# Swapping side chains on a minibinder for a Deinococcus phage tail protein

The target is a phage tail protein from Deinococcus, or possibly one domain of it.

Target sequence: MTGANTNRKDPLVAAYFSVEFDGKVVGAFRECTGLGSESQVVEYRATDKNGKAVLIREPANMKYNDIVLKRGITNDMDMWQWRKEVEEGQIDKARRSGTITLHNQKGDPIARWTFRNAWPSKLNGPTYDAKSNEVAVEELTITHEGYERVQ

Starting minibinder: SKKENIKEQLKVAILIFKLSVLRLIEALKEPKKSEEILKQIEREKETIKISKRKIKKLIKKLNQ

Structure prediction before any mutation:
Amino acid sequence: MTGANTNRKDPLVAAYFSVEFDGKVVGAFRECTGLGSESQVVEYRATDKNGKAVLIREPANMKYNDIVLKRGITNDMDMWQWRKEVEEGQIDKARRSGTITLHNQKGDPIARWTFRNAWPSKLNGPTYDAKSNEVAVEELTITHEGYERVQ
Amino acid sequence: SKKENIKEQLKVAILIFKLSVLRLIEALKEPKKSEEILKQIEREKETIKISKRKIKKLIKKLNQ
């Protein structure tokens, strides 16, 4: 998948992501994107001390990508209730801190990120049995105000 | 506490088991089994085995 995965005998392809809010596990997912950041770059022309033209590149703003979790399952209604707060316009009340943990195939945590002031900007789940406690989730998109890798 | 940590690990292991069962069923329903689907089937079967062992181990720890 990525170019960083070379010649390893034990690839991390069987990894799973668990999601926690307020110390409570609320779901597990196969895919997660958006755990990166990038600075936008501005370019402008300037003149150095010797009168020579130079091109200057500087970071403009930090941009946080939404965290997108896909192909998952929840263990109760907490995730849907969280989304309902947003649909009712209560975004400030919906903001939470949370943790995403990457697990290897053995279930051991191998990476962990915290995020803050997060709210669910999208929650899609085909429910082929319309179950109340365990619901397949195709996508959870989390909009947030920052994250940090802590493991 | 140690028991609360084990309970949280158990919740995660159960979710992983259920997710892998769900994804295995979806892969088995595919009418054409590409190499990618066949690899997914084997991956999900392996994860089911491992997660079942982890669940049993964690339940043992809770009963100590």

Every structure and binding outcome here comes from computation rather than experiment.

## The two helices and their neighbors

A variant needs to be at least as good as the template, meaning the best design so far. Does L22R clear that bar? No, it is predicted to fall short. The binder's Leu22, on helix 1, packs against the target's Ala136, whereas the arginine variant cannot be placed on the target with confidence. A long, charged side chain probably suits this small nonpolar contact poorly.

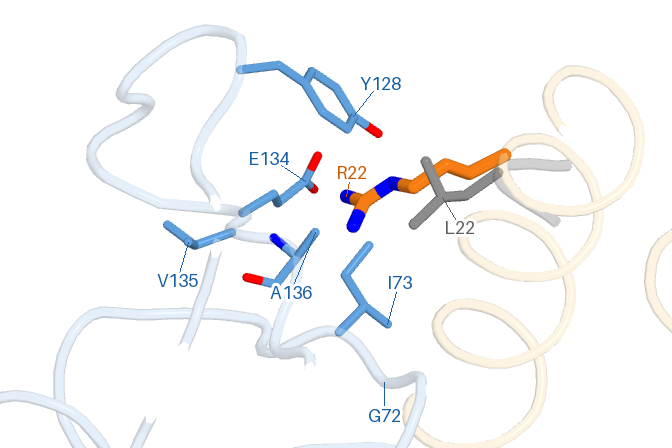
L22R, laid onto the earlier design's pose, near target Ile73, Glu134 and Ala136, with the old side chain gray, the new one orange and target residues blue. Throughout, dashed lines are the polar contacts of just the one model drawn; the discussion ignores those that don't recur across predictions.

How does K54R compare with the template in predicted affinity? It outperforms it. The binder's Lys54, on helix 2, forms a salt bridge with the target's Asp108. Arginine keeps that bridge, packs against Gly107 and hydrogen-bonds to the backbone of Lys106. Its broad guanidinium group likely engages more of this target loop with the same charge. K54R joins the template.

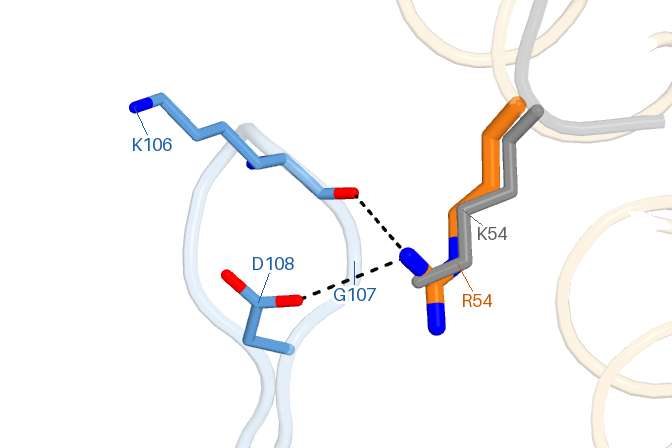
K54R beside target Lys106, Gly107 and Asp108.

Would L15I+L22I lose grip on the target? Yes, its modelled grip loosens greatly. In the template, Leu15 lies against the target's Gly27, Ile73 and Asn75, and Leu22 against Ala136. With both swaps, no reliable pose emerges. Isoleucine branches next to the backbone, which may spoil the fit or destabilize helix 1, but either swap could be responsible.

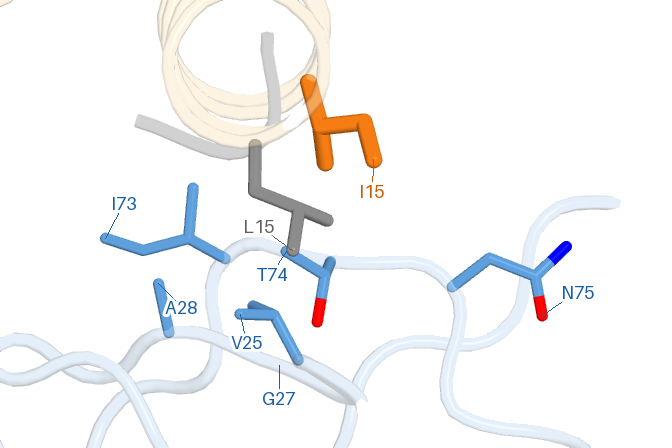
L15I near target Gly27, Ile73 and Asn75.

Could R43M weaken the interaction? Unlikely; it is expected to strengthen it greatly. The binder's Arg43, on helix 2, presses against the target's Arg30, bringing two positive charges together. Methionine instead packs on the target's Ala14, and its backbone hydrogen-bonds to Gln105. Elsewhere, binder Ile16 gains contact with target His103, while binder Arg54 loses its hydrogen bond to Lys106. Trading repulsion for nonpolar packing plausibly explains the gain, and R43M is carried forward.

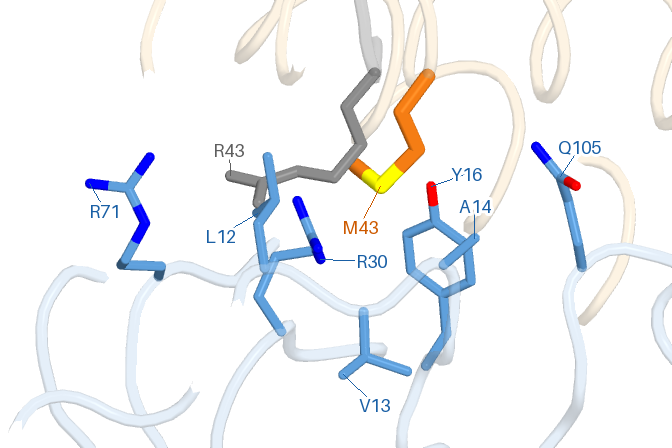
R43M among target Ala14, Arg30 and Gln105.

## Helix 1 across the target's strands

Does L15F+K18G at least equal the template? No, it is predicted to fall far short. At binder position 15, phenylalanine keeps leucine's contacts and adds the target's Val25, Val26 and Ile73. At position 18, glycine gives up lysine's packing and salt bridge with the target's Glu134. Glycine may loosen the helix, or the ring may crowd the strands; the pair cannot tell us which.

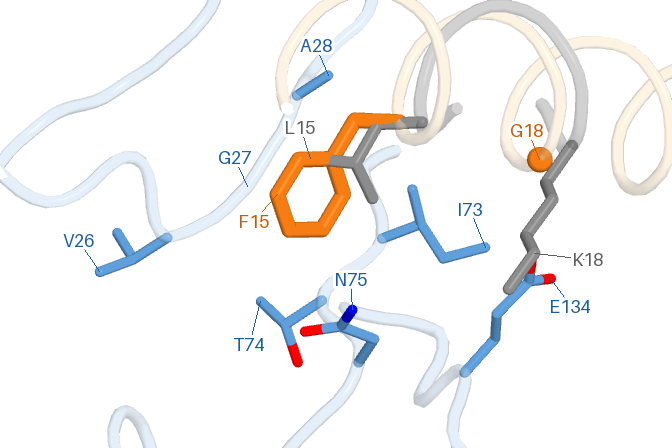
L15F+K18G near target Gly27, Ile73, Asn75 and Glu134.

Where does L19F stand against the template? Its computed affinity is far lower. The binder's Leu19 nestles among the target's Tyr16, Phe29, Arg30, Gly72 and Ile73. With phenylalanine, the binder's position becomes uncertain, suggesting that this enclosed site has no room for a rigid ring.

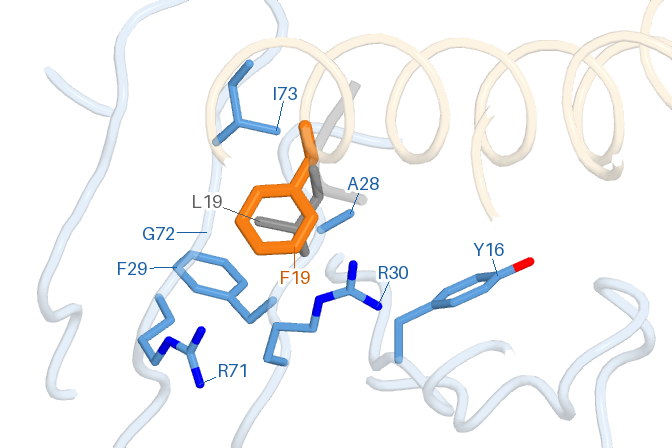
L19F among target Tyr16, Phe29, Arg30, Gly72 and Ile73.

If K18Q+L19I were made, would its grip loosen? No, the predicted grip stays about the same. The binder's Gln18 loses the salt bridge to target Glu134 and only grazes Ile73. Its Ile19 occupies much the same site as leucine, trading target Gly72 for Ala28. Both swaps may be harmless, or one may offset the other. The template stays unchanged.

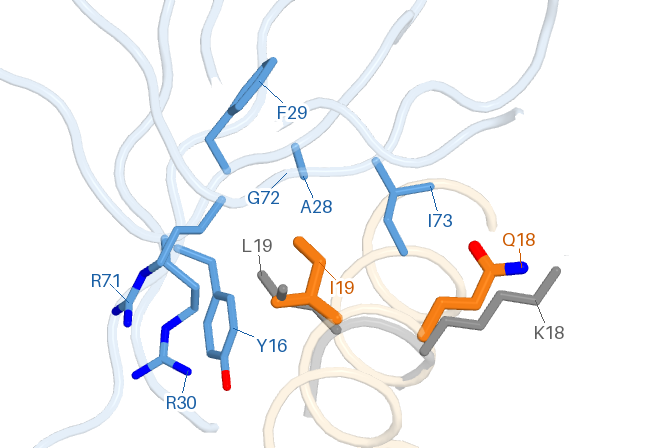
L19I, from K18Q+L19I, among target Tyr16, Ala28, Phe29, Arg30 and Ile73.

## Around the target's Tyr16 and Gln105

Might E46Y weaken the interaction? Yes, it is predicted to weaken it sharply. The binder's Glu46, on helix 2, hardly reaches the target's Gln105. Tyrosine packs against target Pro11, and two hydrogen bonds to the target's backbone appear elsewhere. However, binder Met43 leaves Ala14, Ile16 leaves His103, and Glu8 loses its hydrogen bond to Val25. The swap may shift the binder away from better contacts.

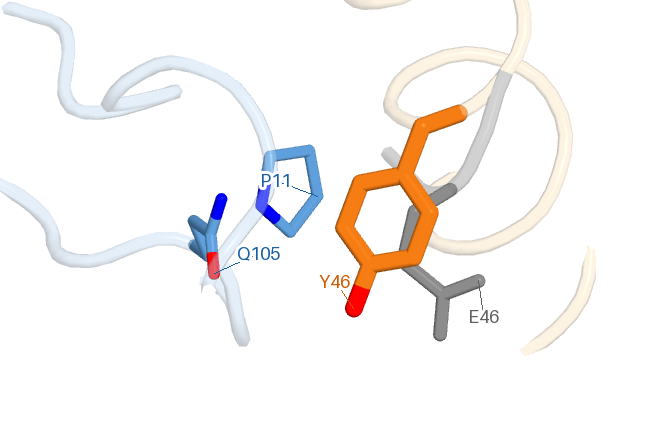
E46Y near target Pro11 and Gln105.

Does I16F meet the bar the template sets? No, its modelled binding is weaker. The binder's Ile16 packs on the target's Tyr16 and His103, and phenylalanine keeps both while adding Ala28. Binder Glu8 also ends up near the like-charged target Glu20. That repulsion or the ring's bulk may matter, but the contacts offer no clear explanation.

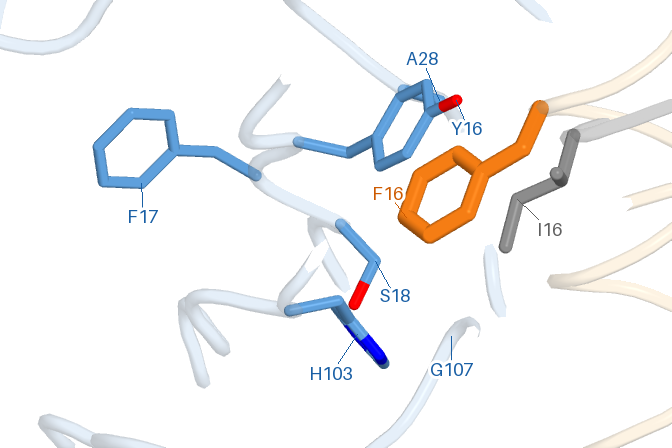
I16F beside target Tyr16, Ala28 and His103.

How does K18I+T47V measure up in predicted affinity? It falls far below the template. The binder's Lys18 pairs with target Glu134, while its Thr47 packs against and hydrogen-bonds to target Tyr16 and Gln105. The variant has no dependable pose. Valine resembles threonine in shape but lacks the hydroxyl, so lost hydrogen bonds are a plausible cause, although K18I may also contribute.

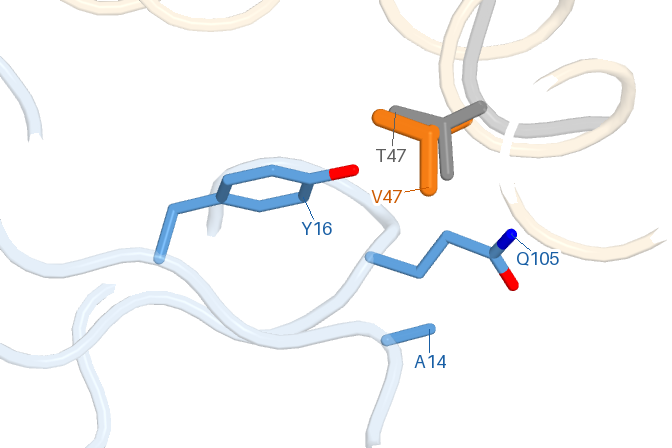
T47V, laid onto the earlier design's pose, near target Ala14, Tyr16 and Gln105.

Would E46L cost the binder its grip? Yes, the computed grip is much looser. Leucine packs on the target's Gln105, which Glu46 only brushes. Yet binder Thr47 loses both its packing and its hydrogen bond with target Tyr16, and binder Ile16 leaves His103. As with tyrosine, a new contact here seems to come at the expense of others.

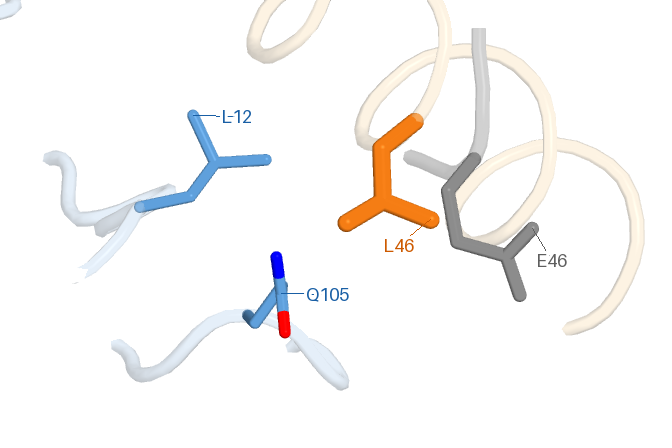
E46L near target Leu12 and Gln105.

Could S20V weaken binding? Unlikely; it is expected to stay similar. On helix 1, the binder's Ser20 hydrogen-bonds to the target's Tyr16, and valine packs against that residue instead. Binder Glu8 also loses its hydrogen bond to target Val25. Tyrosine has both a hydroxyl and a ring, which may let it accept either small partner. The template keeps serine.

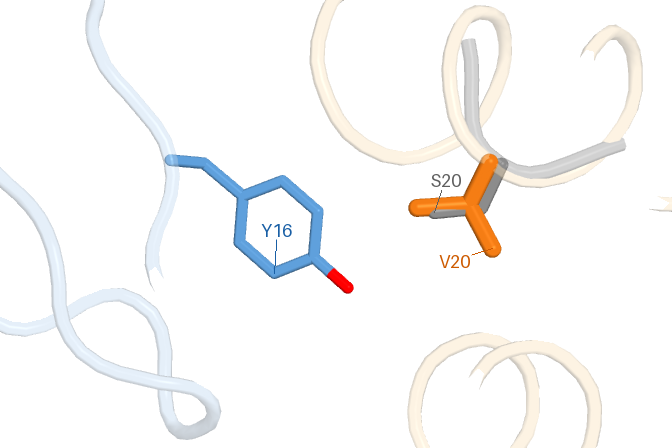
S20V beside target Tyr16, with the old binder laid onto the new pose.

## Along helix 1 and the rim of the interface

Is E8Q+L19I at least as good as the template? Yes, it is predicted to surpass it. The binder's Gln8 keeps glutamate's hydrogen bond to the backbone of target Val25 and adds packing on Lys24. Ile19 again trades target Gly72 for Ala28. Binder Lys11 gains Val25 and Leu22 gains Ile73, although Thr47 loses its hydrogen bond to target Tyr16 and Ile16 leaves His103. Helix 1 may sit more snugly, but neither swap is tested alone, so the credit goes to the pair. Both enter the template.

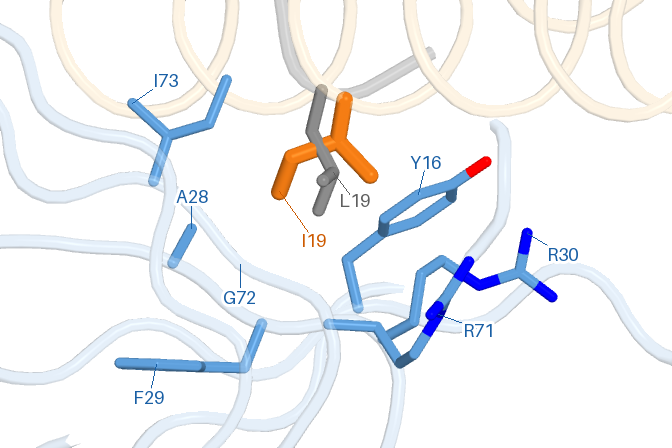
L19I, from E8Q+L19I, among target Tyr16, Ala28, Phe29, Arg30 and Ile73.

How does K18P compare with the template? Its predicted affinity is far lower. Proline packs on the target's Ile73 but gives up the binder's salt bridge to Glu134. Since K18Q+L19I loses that bridge with little net effect, the likelier problem is proline itself, which lacks a backbone hydrogen-bond donor and tends to kink a helix.

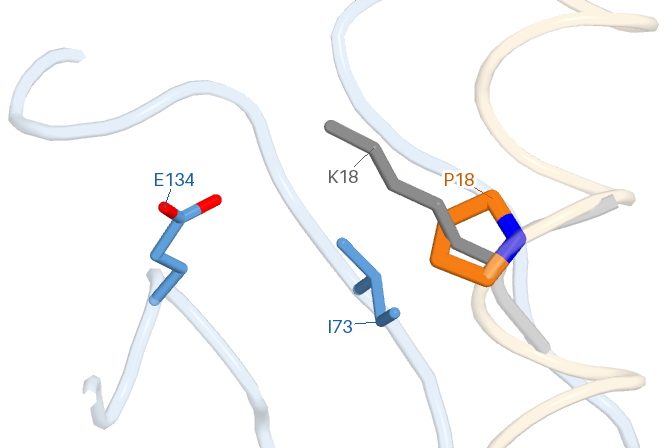
K18P near target Ile73 and Glu134.

Would K3R+I50L hold the target less firmly? No, its modelled grip is about the same. Neither lysine nor arginine at binder position 3 makes lasting contact with the target. On helix 2, Leu50 packs against target Gln105 and Lys106 just as isoleucine does. A few contacts appear elsewhere without a clear benefit, and these conservative swaps are not kept.

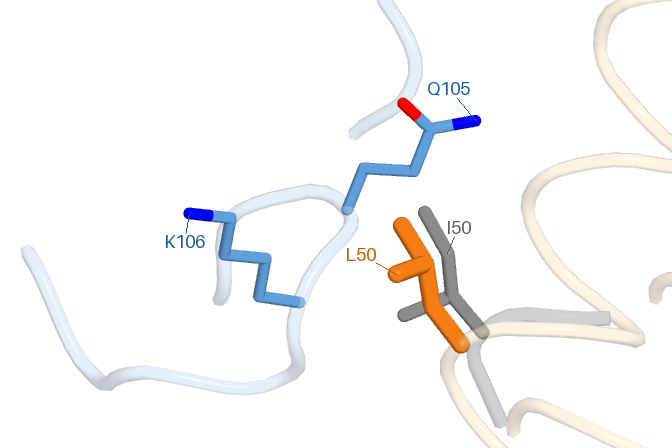
I50L against target Gln105 and Lys106.

Might E26D+E46R weaken the interaction? Yes, weaker binding is predicted. The binder's Glu26, on helix 1, forms a salt bridge with the target's Arg71, which the shorter aspartate no longer makes. Arg46, like glutamate, only skims target Gln105. The lost bridge may explain the drop, but so may position 46, where every variant that removes the glutamate fares worse.

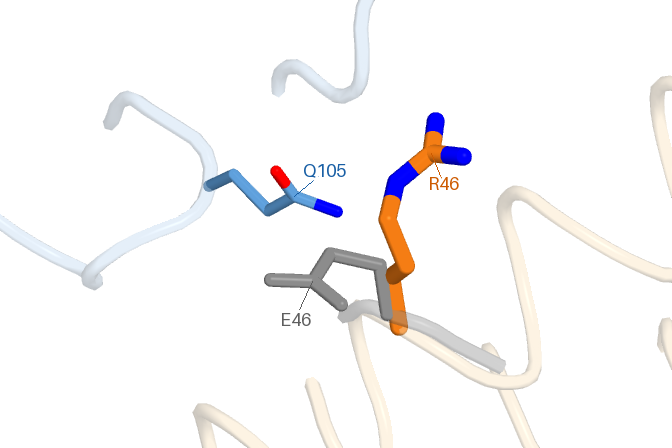
E46R near target Gln105.

## The whole interface

The best design carries E8Q+L19I+R43M+K54R. It is predicted to bind far better than the starting minibinder, with a confidently modelled interface.

Final sequence: SKKENIKQQLKVAILIFKISVLRLIEALKEPKKSEEILKQIEMEKETIKISKRRIKKLIKKLNQ

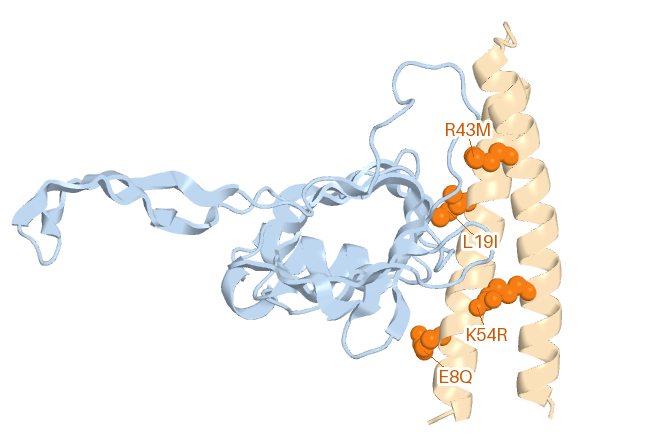
The final complex, with the target pale blue, the binder pale orange and the side chains that differ from the start as orange spheres.

The predictions favor compact aliphatic side chains where helix 1 crosses the target's strands. These are the binder's Leu15 over Gly27 and Ala28, its Ile16 against Tyr16, isoleucine or leucine at position 19 beside Phe29 and Arg30, and Leu22 near Ile73. On helix 2, they favor uncharged methionine at position 43 against the target's Leu12 and Ala14, and threonine at 47 to hydrogen-bond with Gln105. Binder position 50 accepts isoleucine or leucine, and position 20 serine or valine.

Around this core, the favored design pairs binder Arg54 with target Asp108, Glu26 with Arg71 and Lys18 with Glu134, while its Gln8 hydrogen-bonds to the backbone of Val25. Glutamate is preferred at binder position 46, for reasons its slight contact does not reveal.

The predictions argue against phenylalanine at binder positions 16 and 19, arginine at 22, arginine at 43 near the target's Arg30, proline at 18, and tyrosine or leucine at 46. Phenylalanine or isoleucine at 15, glycine or isoleucine at 18, isoleucine at 22, aspartate at 26, arginine at 46 and valine at 47 also call for caution, though each fares poorly only as part of a pair.